The protease Prp from Carnobacteriaceae poses a problem of mixed chemistry. At this site, strands carry aromatic and aliphatic side chains beside charged ones, and adjoining loops expose backbone and side-chain amides. A binder, here an antibody Fv, must cover the nonpolar surface without leaving polar groups buried and unpaired. Every structure and outcome below is a computational prediction rather than a laboratory measurement.

Target sequence: MIIAKFIENSKGLIYSFEITGHAGYAEAGEDIVCAAVSVLAIETVNSIDKMADHQMFVEEADNDGGYLFAQIKPNLSENQAQVTQILLKHLYLSLQDVATTYPDYVTIETI

Starting Fv: VH: QVQLVQSGAEVKKPGASVKVSCKAFGYTFTDHDMHWVRQAPGQGLEWVGWIIIAIDKPNYAQKFQGRVTMTRDTSISTAYMELSRLRSDDTAVYYCARSERFDWAMDIWGQGTMVTVSS VL: DIQMTQSPSSVSASVGDRVTIACRASESVGNSLNWYQQRPGKAPQLLIYAADELESGVPSRFSGSGSGTDFTLTINSLQPEDFATYYCQQTYSQHITFGGGTKLEIK

This is the structural model for those sequences.
Amino acid sequence: MIIAKFIENSKGLIYSFEITGHAGYAEAGEDIVCAAVSVLAIETVNSIDKMADHQMFVEEADNDGGYLFAQIKPNLSENQAQVTQILLKHLYLSLQDVATTYPDYVTIETI
Amino acid sequence: QVQLVQSGAEVKKPGASVKVSCKAFGYTFTDHDMHWVRQAPGQGLEWVGWIIIAIDKPNYAQKFQGRVTMTRDTSISTAYMELSRLRSDDTAVYYCARSERFDWAMDIWGQGTMVTVSS
Amino acid sequence: DIQMTQSPSSVSASVGDRVTIACRASESVGNSLNWYQQRPGKAPQLLIYAADELESGVPSRFSGSGSGTDFTLTINSLQPEDFATYYCQQTYSQHITFGGGTKLEIK
């Protein structure tokens, strides 16, 4: 099972996310649920870099790919913060759709 | 009011471990992150690391990697720092400090815990 | 790690003086720089965050300026309670570092 945790402040702004585990939908290399989650998460970080000029802090597991953590940098400009939040919200909504389609394989938590 | 209360002073021998606690009052413990900062006698401030309280995720300064463990117990709003294989140059006051998530400023500090390492 | 260099290491001043403390980063930290005051025997206290934002409850005689690599803390009209050690801190990298401190003493 994949667990995606979104950490918010008291105003509902997304501060970081952590994705752990494996879907177990199919064998490695054929698991479309793992592939979908991984592409969405990685491309969101890349898009924030390119569109918000914002290199998030990122941590990945080297070996099995069952771990991704990303965190916003402090003191973003107003424009950087706005674009970052739009893209992070998009990730959250996209992962909710994946979890709705594959409820036995993906769980979304807001903390 | 908002405060951090740390455990009492410790005297340890070289090679031992110490575990310092930091209890939070007056705010939602999981809404902030916690740093540990030390200060050797007569010296400046040195960052040891931090922990994202909400997800139990630490990040350690390179100097302490492999010797420090930061944990928390959200049921009692308490953060912990454990330092192992102590040596005399680990003698310092150890502070916990909470941070705001958007500026990483350390706005509330504990009173400090003196750890003395001597043979 | 980003090195933070403070100057001077100590300064003597009188009540009512204007004092300026410098902090230099070894590489750009944008505006991700904080200032702390530590009175003898006490924990540090946040004065300024984001280079120039005054923390709530901090007197307006304190101000911060700078961006990138060069930062300044200024105290206008020094008061008796301002005799302390001052630290800068960068938060640009995930490995937070402090400056070496500037001790402000009574002349």

Numbering runs sequentially along each chain. Binder residues are marked VH or VL, and unmarked residues belong to Prp. Each candidate is built on the current lead, the best design so far.

## Candidate 1: VH 57, 101 and 102

VH K57→N, VH R101→L and VH F102→M enter together. The original lysine forms a salt bridge with E59 and rests on F69. The arginine meets Y15 and hydrogen-bonds to the E8 backbone, while the phenylalanine contacts N9 and I72 and pairs backbones with N75.

With these mutations introduced, predicted affinity falls sharply. No reliable binding arrangement emerges, so the loss cannot be traced to any one contact.

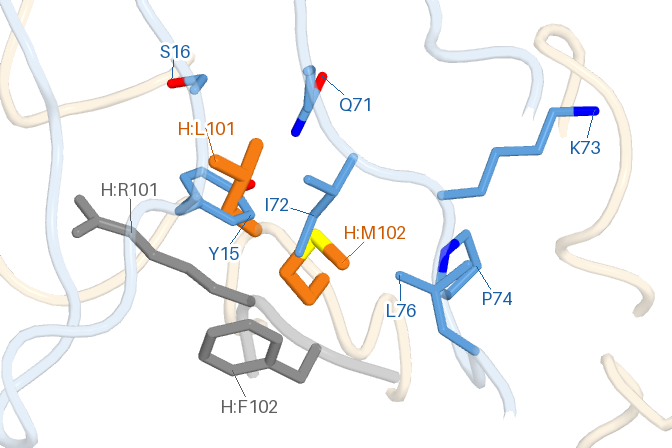
VH F102→M and VH R101→L are overlaid on the earlier pose near Y15 and I72, with old side chains gray, new ones orange and target residues blue. The close-ups each come from a single predicted structure, whose polar contacts are dashed; the discussion ignores those that don't recur across predictions.

## Candidate 2: VL 91

VL T91→V replaces a threonine that grazes P74 and N75.

Taken alone, this variant is predicted to bind more tightly, and it becomes the current lead. Valine only brushes P74, so its contacts hardly explain the gain. Exchanging a hydroxyl for a methyl may help the binder's loops settle.

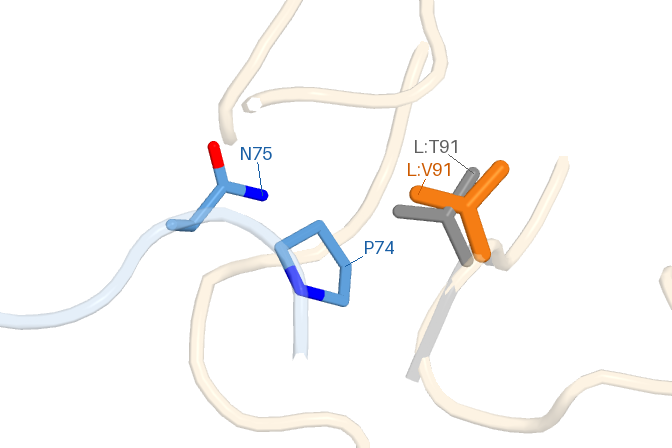
VL T91→V is shown beside P74 and N75.

## Candidate 3: VH 102

VH F102→P removes a phenyl ring that, in the current lead, lies against N9, Y15 and I72.

If this mutation is made, the Fv is expected to bind worse. Proline keeps Y15 and the backbone hydrogen bond to N75 but loses N9 and I72. Hydrogen bonds from VH D33 to Y15 and VH K57 to Y67 also disappear, suggesting that the smaller, rigid residue unsettles the wider fit.

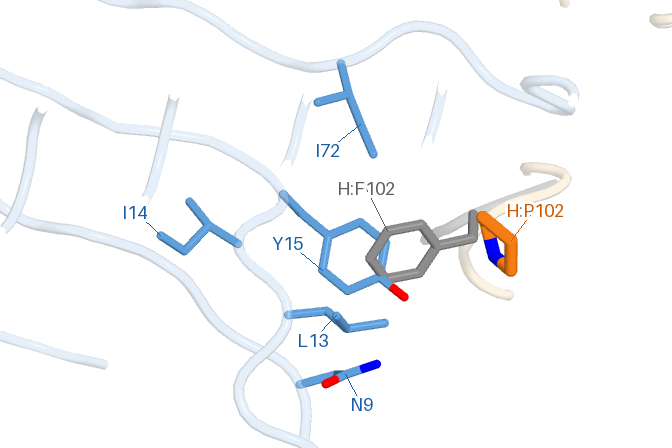
VH F102→P is shown with N9, Y15 and I72.

## Candidate 4: VH 55 and 102

VH I55→T and VH F102→Y place hydroxyls at two nonpolar positions. The isoleucine touches I7, E18 and F69, and the phenylalanine touches N9, Y15 and I72.

With both introduced, computed affinity falls. Threonine reaches only I7, and tyrosine retains only the backbone bond to N75. Lost packing is the likely cause, although either mutation could be responsible.

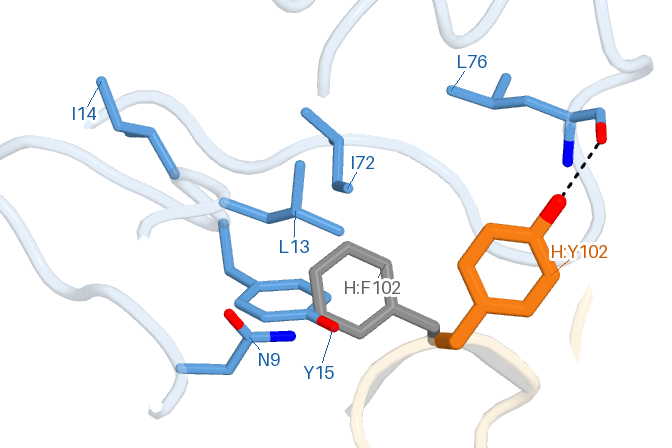
VH F102→Y is shown among N9, L13, Y15 and I72.

## Candidate 5: VH 101 and VL 94

VH R101→A shortens a side chain lying on Y15. VL Q94→I replaces a glutamine that contacts F57 and hydrogen-bonds to Q71.

This variant is predicted to bind less tightly than the current lead. The new residues still meet Y15 and F57, but isoleucine cannot make the Q71 bond, and hydrogen bonds elsewhere to Y15 and Y67 vanish. A thinner polar network plausibly accounts for the decline.

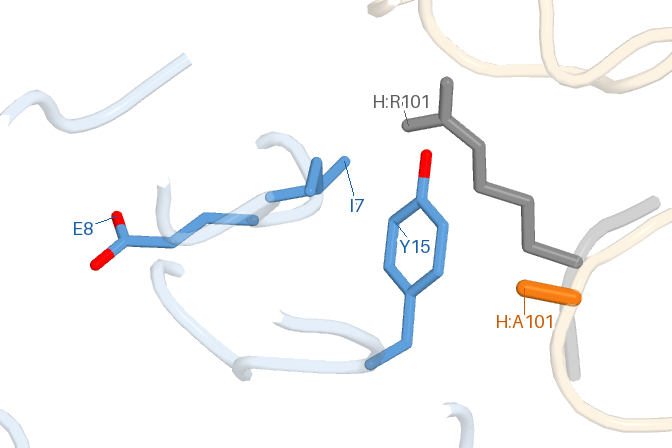
VH R101→A is shown near I7, E8 and Y15.

## Candidate 6: VH 33 and VL 32

VH D33→G and VL S32→R replace hydrogen-bond partners of Y15 and N75, respectively.

If both are made, the Fv is expected to bind far worse. Its placement is too uncertain to assign contacts, though a missing carboxylate or a crowded arginine could each be costly.

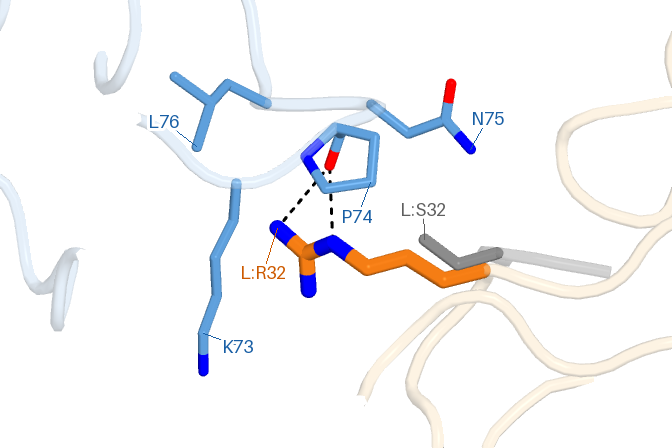
VL S32→R is shown with K73, P74 and N75.

## Candidate 7: VH 55 and 103

VH I55→L reshapes the side chain over I7, E18 and F69, while VH D103→T removes a charge that skims P74 and N75.

With the pair introduced, predicted affinity rises, and both are carried forward. Leucine keeps isoleucine's partners and adds K5 and I111, whereas threonine stays peripheral. Branching farther from the backbone may extend leucine's reach enough to offset bonds lost elsewhere to Y15 and Y67, but removing the charge could also contribute.

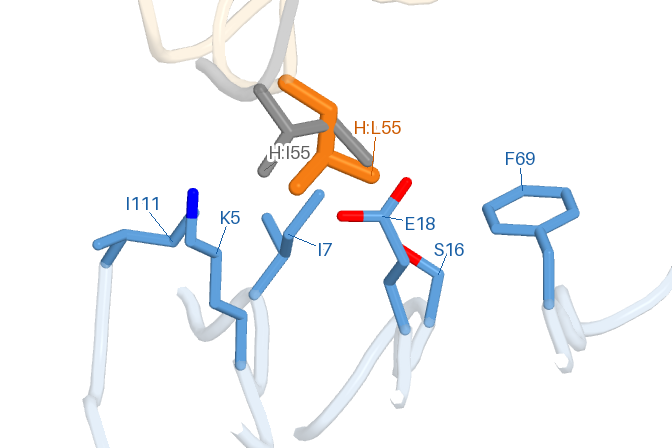
VH I55→L is shown with K5, I7, E18, F69 and I111.

## Candidate 8: VH 58 and 104

VH P58→T alters a residue with no lasting target contact. VH W104→Y replaces an indole lying against F57, Q71 and P74.

As modelled, this variant may well bind about as tightly as the current lead, which stays in place. Tyrosine contacts Y15, F57 and P74 and hydrogen-bonds to Q71 and the I72 backbone. These polar bonds perhaps just compensate for the smaller ring.

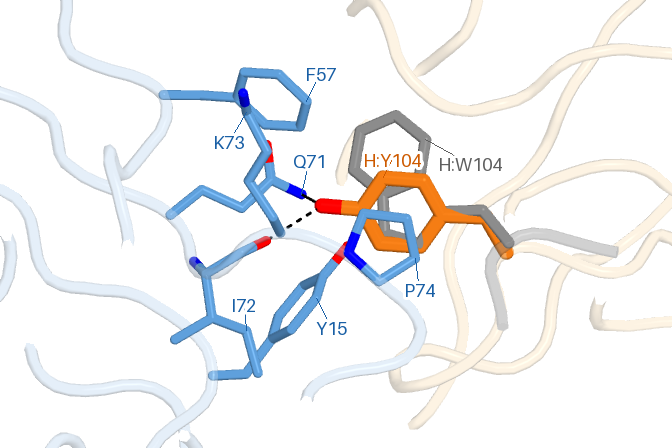
VH W104→Y is shown with Y15, F57, Q71 and I72.

## Candidate 9: VH 55 and VL 50

VH L55→V shortens the residue spanning K5, I7, E18, F69 and I111. VL A50→Q lengthens one that scarcely reaches N75.

If both are made, the Fv is predicted to bind worse. Glutamine gains a hydrogen bond to N75, but valine retains only I7. The lost packing probably outweighs the added bond.

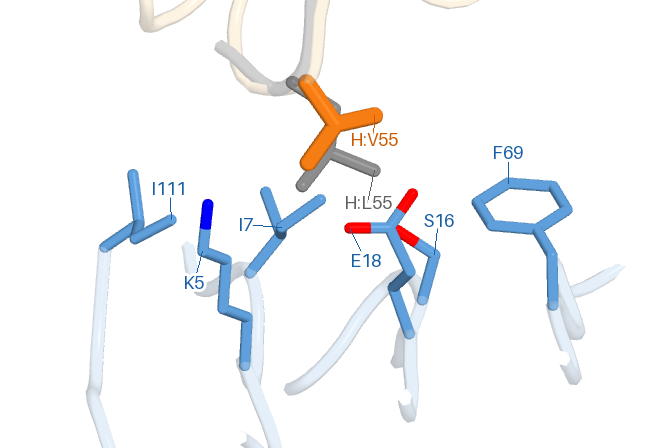
VH L55→V is shown with K5, I7, F69 and I111.

## Candidate 10: VH 57

VH K57→V replaces the lysine that pairs with E59 and lies along Y67 and F69.

With valine introduced, computed affinity falls. Only the F69 contact survives. Lysine appears to serve twice here, its methylenes covering aromatic rings while its charge complements the glutamate.

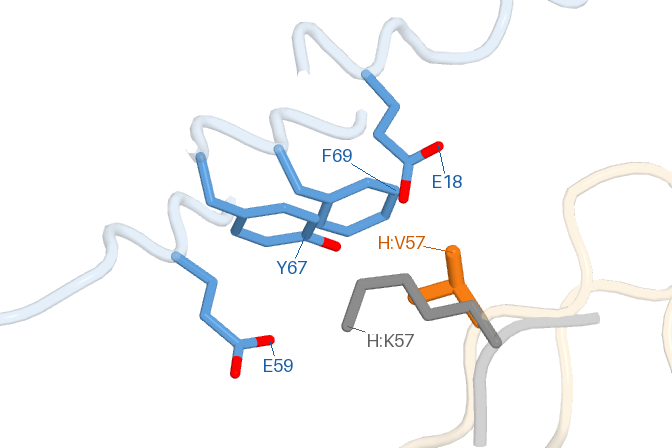
VH K57→V is shown with E59, Y67 and F69.

## Candidate 11: VH 53, 58 and 104

VH I53→P joins VH P58→T and VH W104→Y. Of the old residues, only the tryptophan steadily touches Prp, at F57, Q71 and P74.

This variant is predicted to bind more tightly and becomes the current lead. Tyrosine meets Y15, F57 and P74 and bonds to the I72 backbone. VH W50 shifts from Q71 to F69, and VH K57 regains its bond to Y67. Comparison with candidate 8 points to VH P53, at least in this combination. Lacking steady target contact, it may act by shaping its loop.

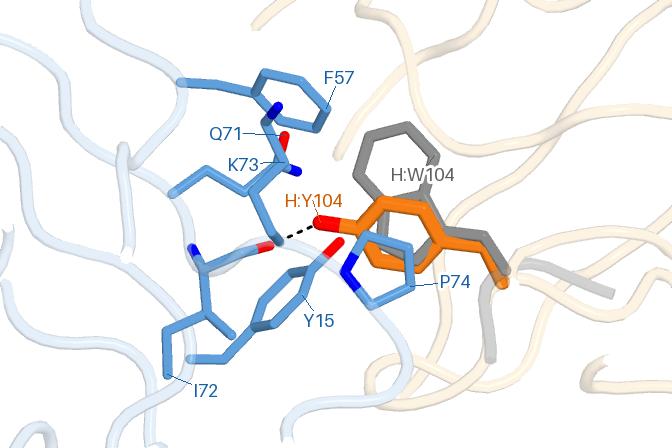
VH W104→Y is shown among Y15, F57, I72 and P74.

## Candidate 12: VL 92

VL Y92→R replaces a ring at the fringe of F57 and K73.

If it is made, the Fv is expected to bind about equally well, and the mutation is not kept. Arginine sits near the similarly charged K73, while VH Y104 gains a bond to Q71. Solvent may soften the repulsion.

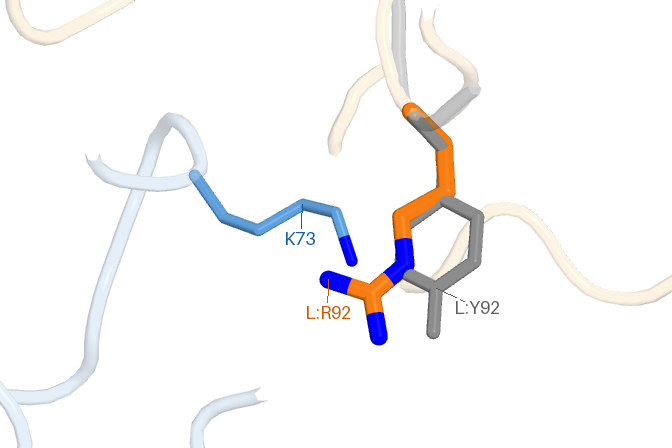
VL Y92→R is shown beside K73.

## Candidate 13: VH 101 and VL 91

VH R101→M changes the residue resting on Y15, and VL V91→W enlarges the one brushing P74.

With both introduced, predicted affinity drops steeply, and no dependable pose remains. Tryptophan may be too bulky or the arginine may be needed; the pairing leaves this unresolved.

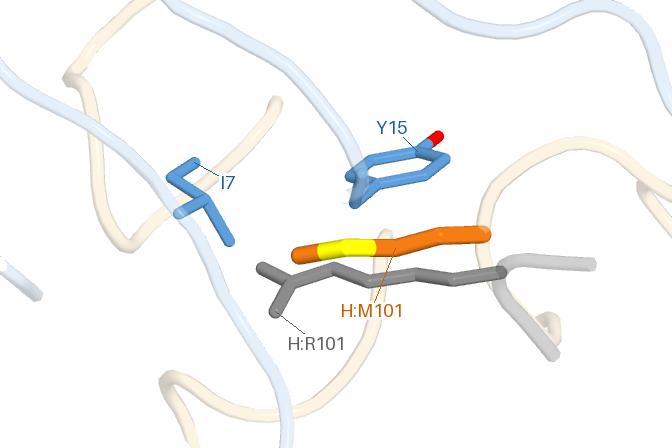
VH R101→M is overlaid on the earlier pose near I7 and Y15.

## Candidate 14: VL 31

VL N31→Y replaces an amide in glancing contact with N75.

Taken alone, the variant is predicted to bind about as tightly as the current lead and is not retained. Tyrosine likewise only grazes N75, so its ring probably buries little surface.

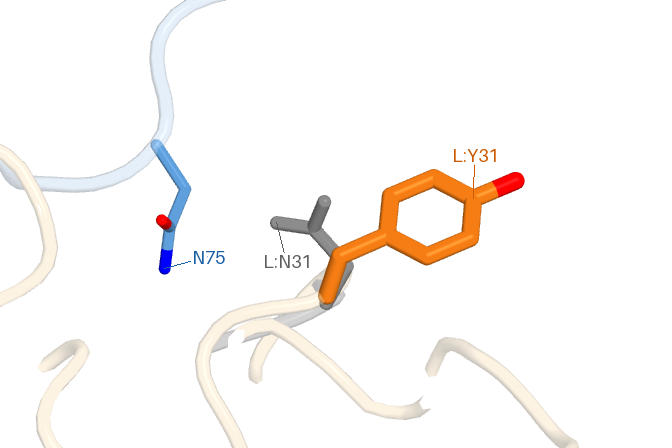
VL N31→Y is shown beside N75.

## Candidate 15: VH 103

VH T103→I alters a residue at the margin of P74 and N75.

If it is made, predicted binding is essentially unchanged, and the current lead stands. Isoleucine remains marginal, and added contacts from VH F102 to L13 and I14 bring no evident benefit.

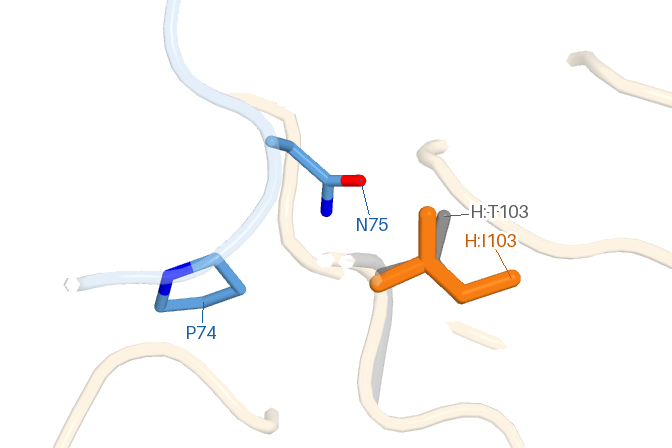
VH T103→I is shown with P74 and N75.

## What the predictions favor

Candidate 11 is the best design overall, with a confidently modelled interface and far better predicted binding than the start. It carries VL T91→V with VH I53→P, VH I55→L, VH P58→T, VH D103→T and VH W104→Y.

Final Fv: VH: QVQLVQSGAEVKKPGASVKVSCKAFGYTFTDHDMHWVRQAPGQGLEWVGWIIPALDKTNYAQKFQGRVTMTRDTSISTAYMELSRLRSDDTAVYYCARSERFTYAMDIWGQGTMVTVSS VL: DIQMTQSPSSVSASVGDRVTIACRASESVGNSLNWYQQRPGKAPQLLIYAADELESGVPSRFSGSGSGTDFTLTINSLQPEDFATYYCQQVYSQHITFGGGTKLEIK

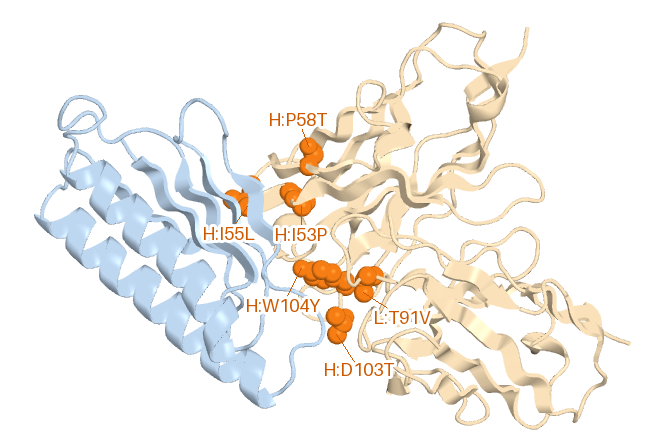
The final complex shows Prp in pale blue and the Fv in pale orange, with side chains that differ from the start as orange spheres.

Over the strands, the predictions favor side chains with reach: leucine at VH 55 across the patch around I7, and lysine at VH 57 paired with E59, while VH W50 and VH I52 cover F69. Around Y15 and the loop from I72 to N75, they favor phenylalanine at VH 102 and either tyrosine or tryptophan at VH 104. They also favor valine at VL 91 and, in the combination tried, proline at VH 53, despite little direct contact.

The better-ranked designs keep VH D33, VH R101, VL S32 and VL Q94, although none of these is tested alone. The peripheral positions VL 31, VL 92 and VH 103 tolerate change. The predictions discourage shortening VH 55, giving up the salt bridge or replacing VH F102, and they counsel caution with bulk at VL 32 and VL 91.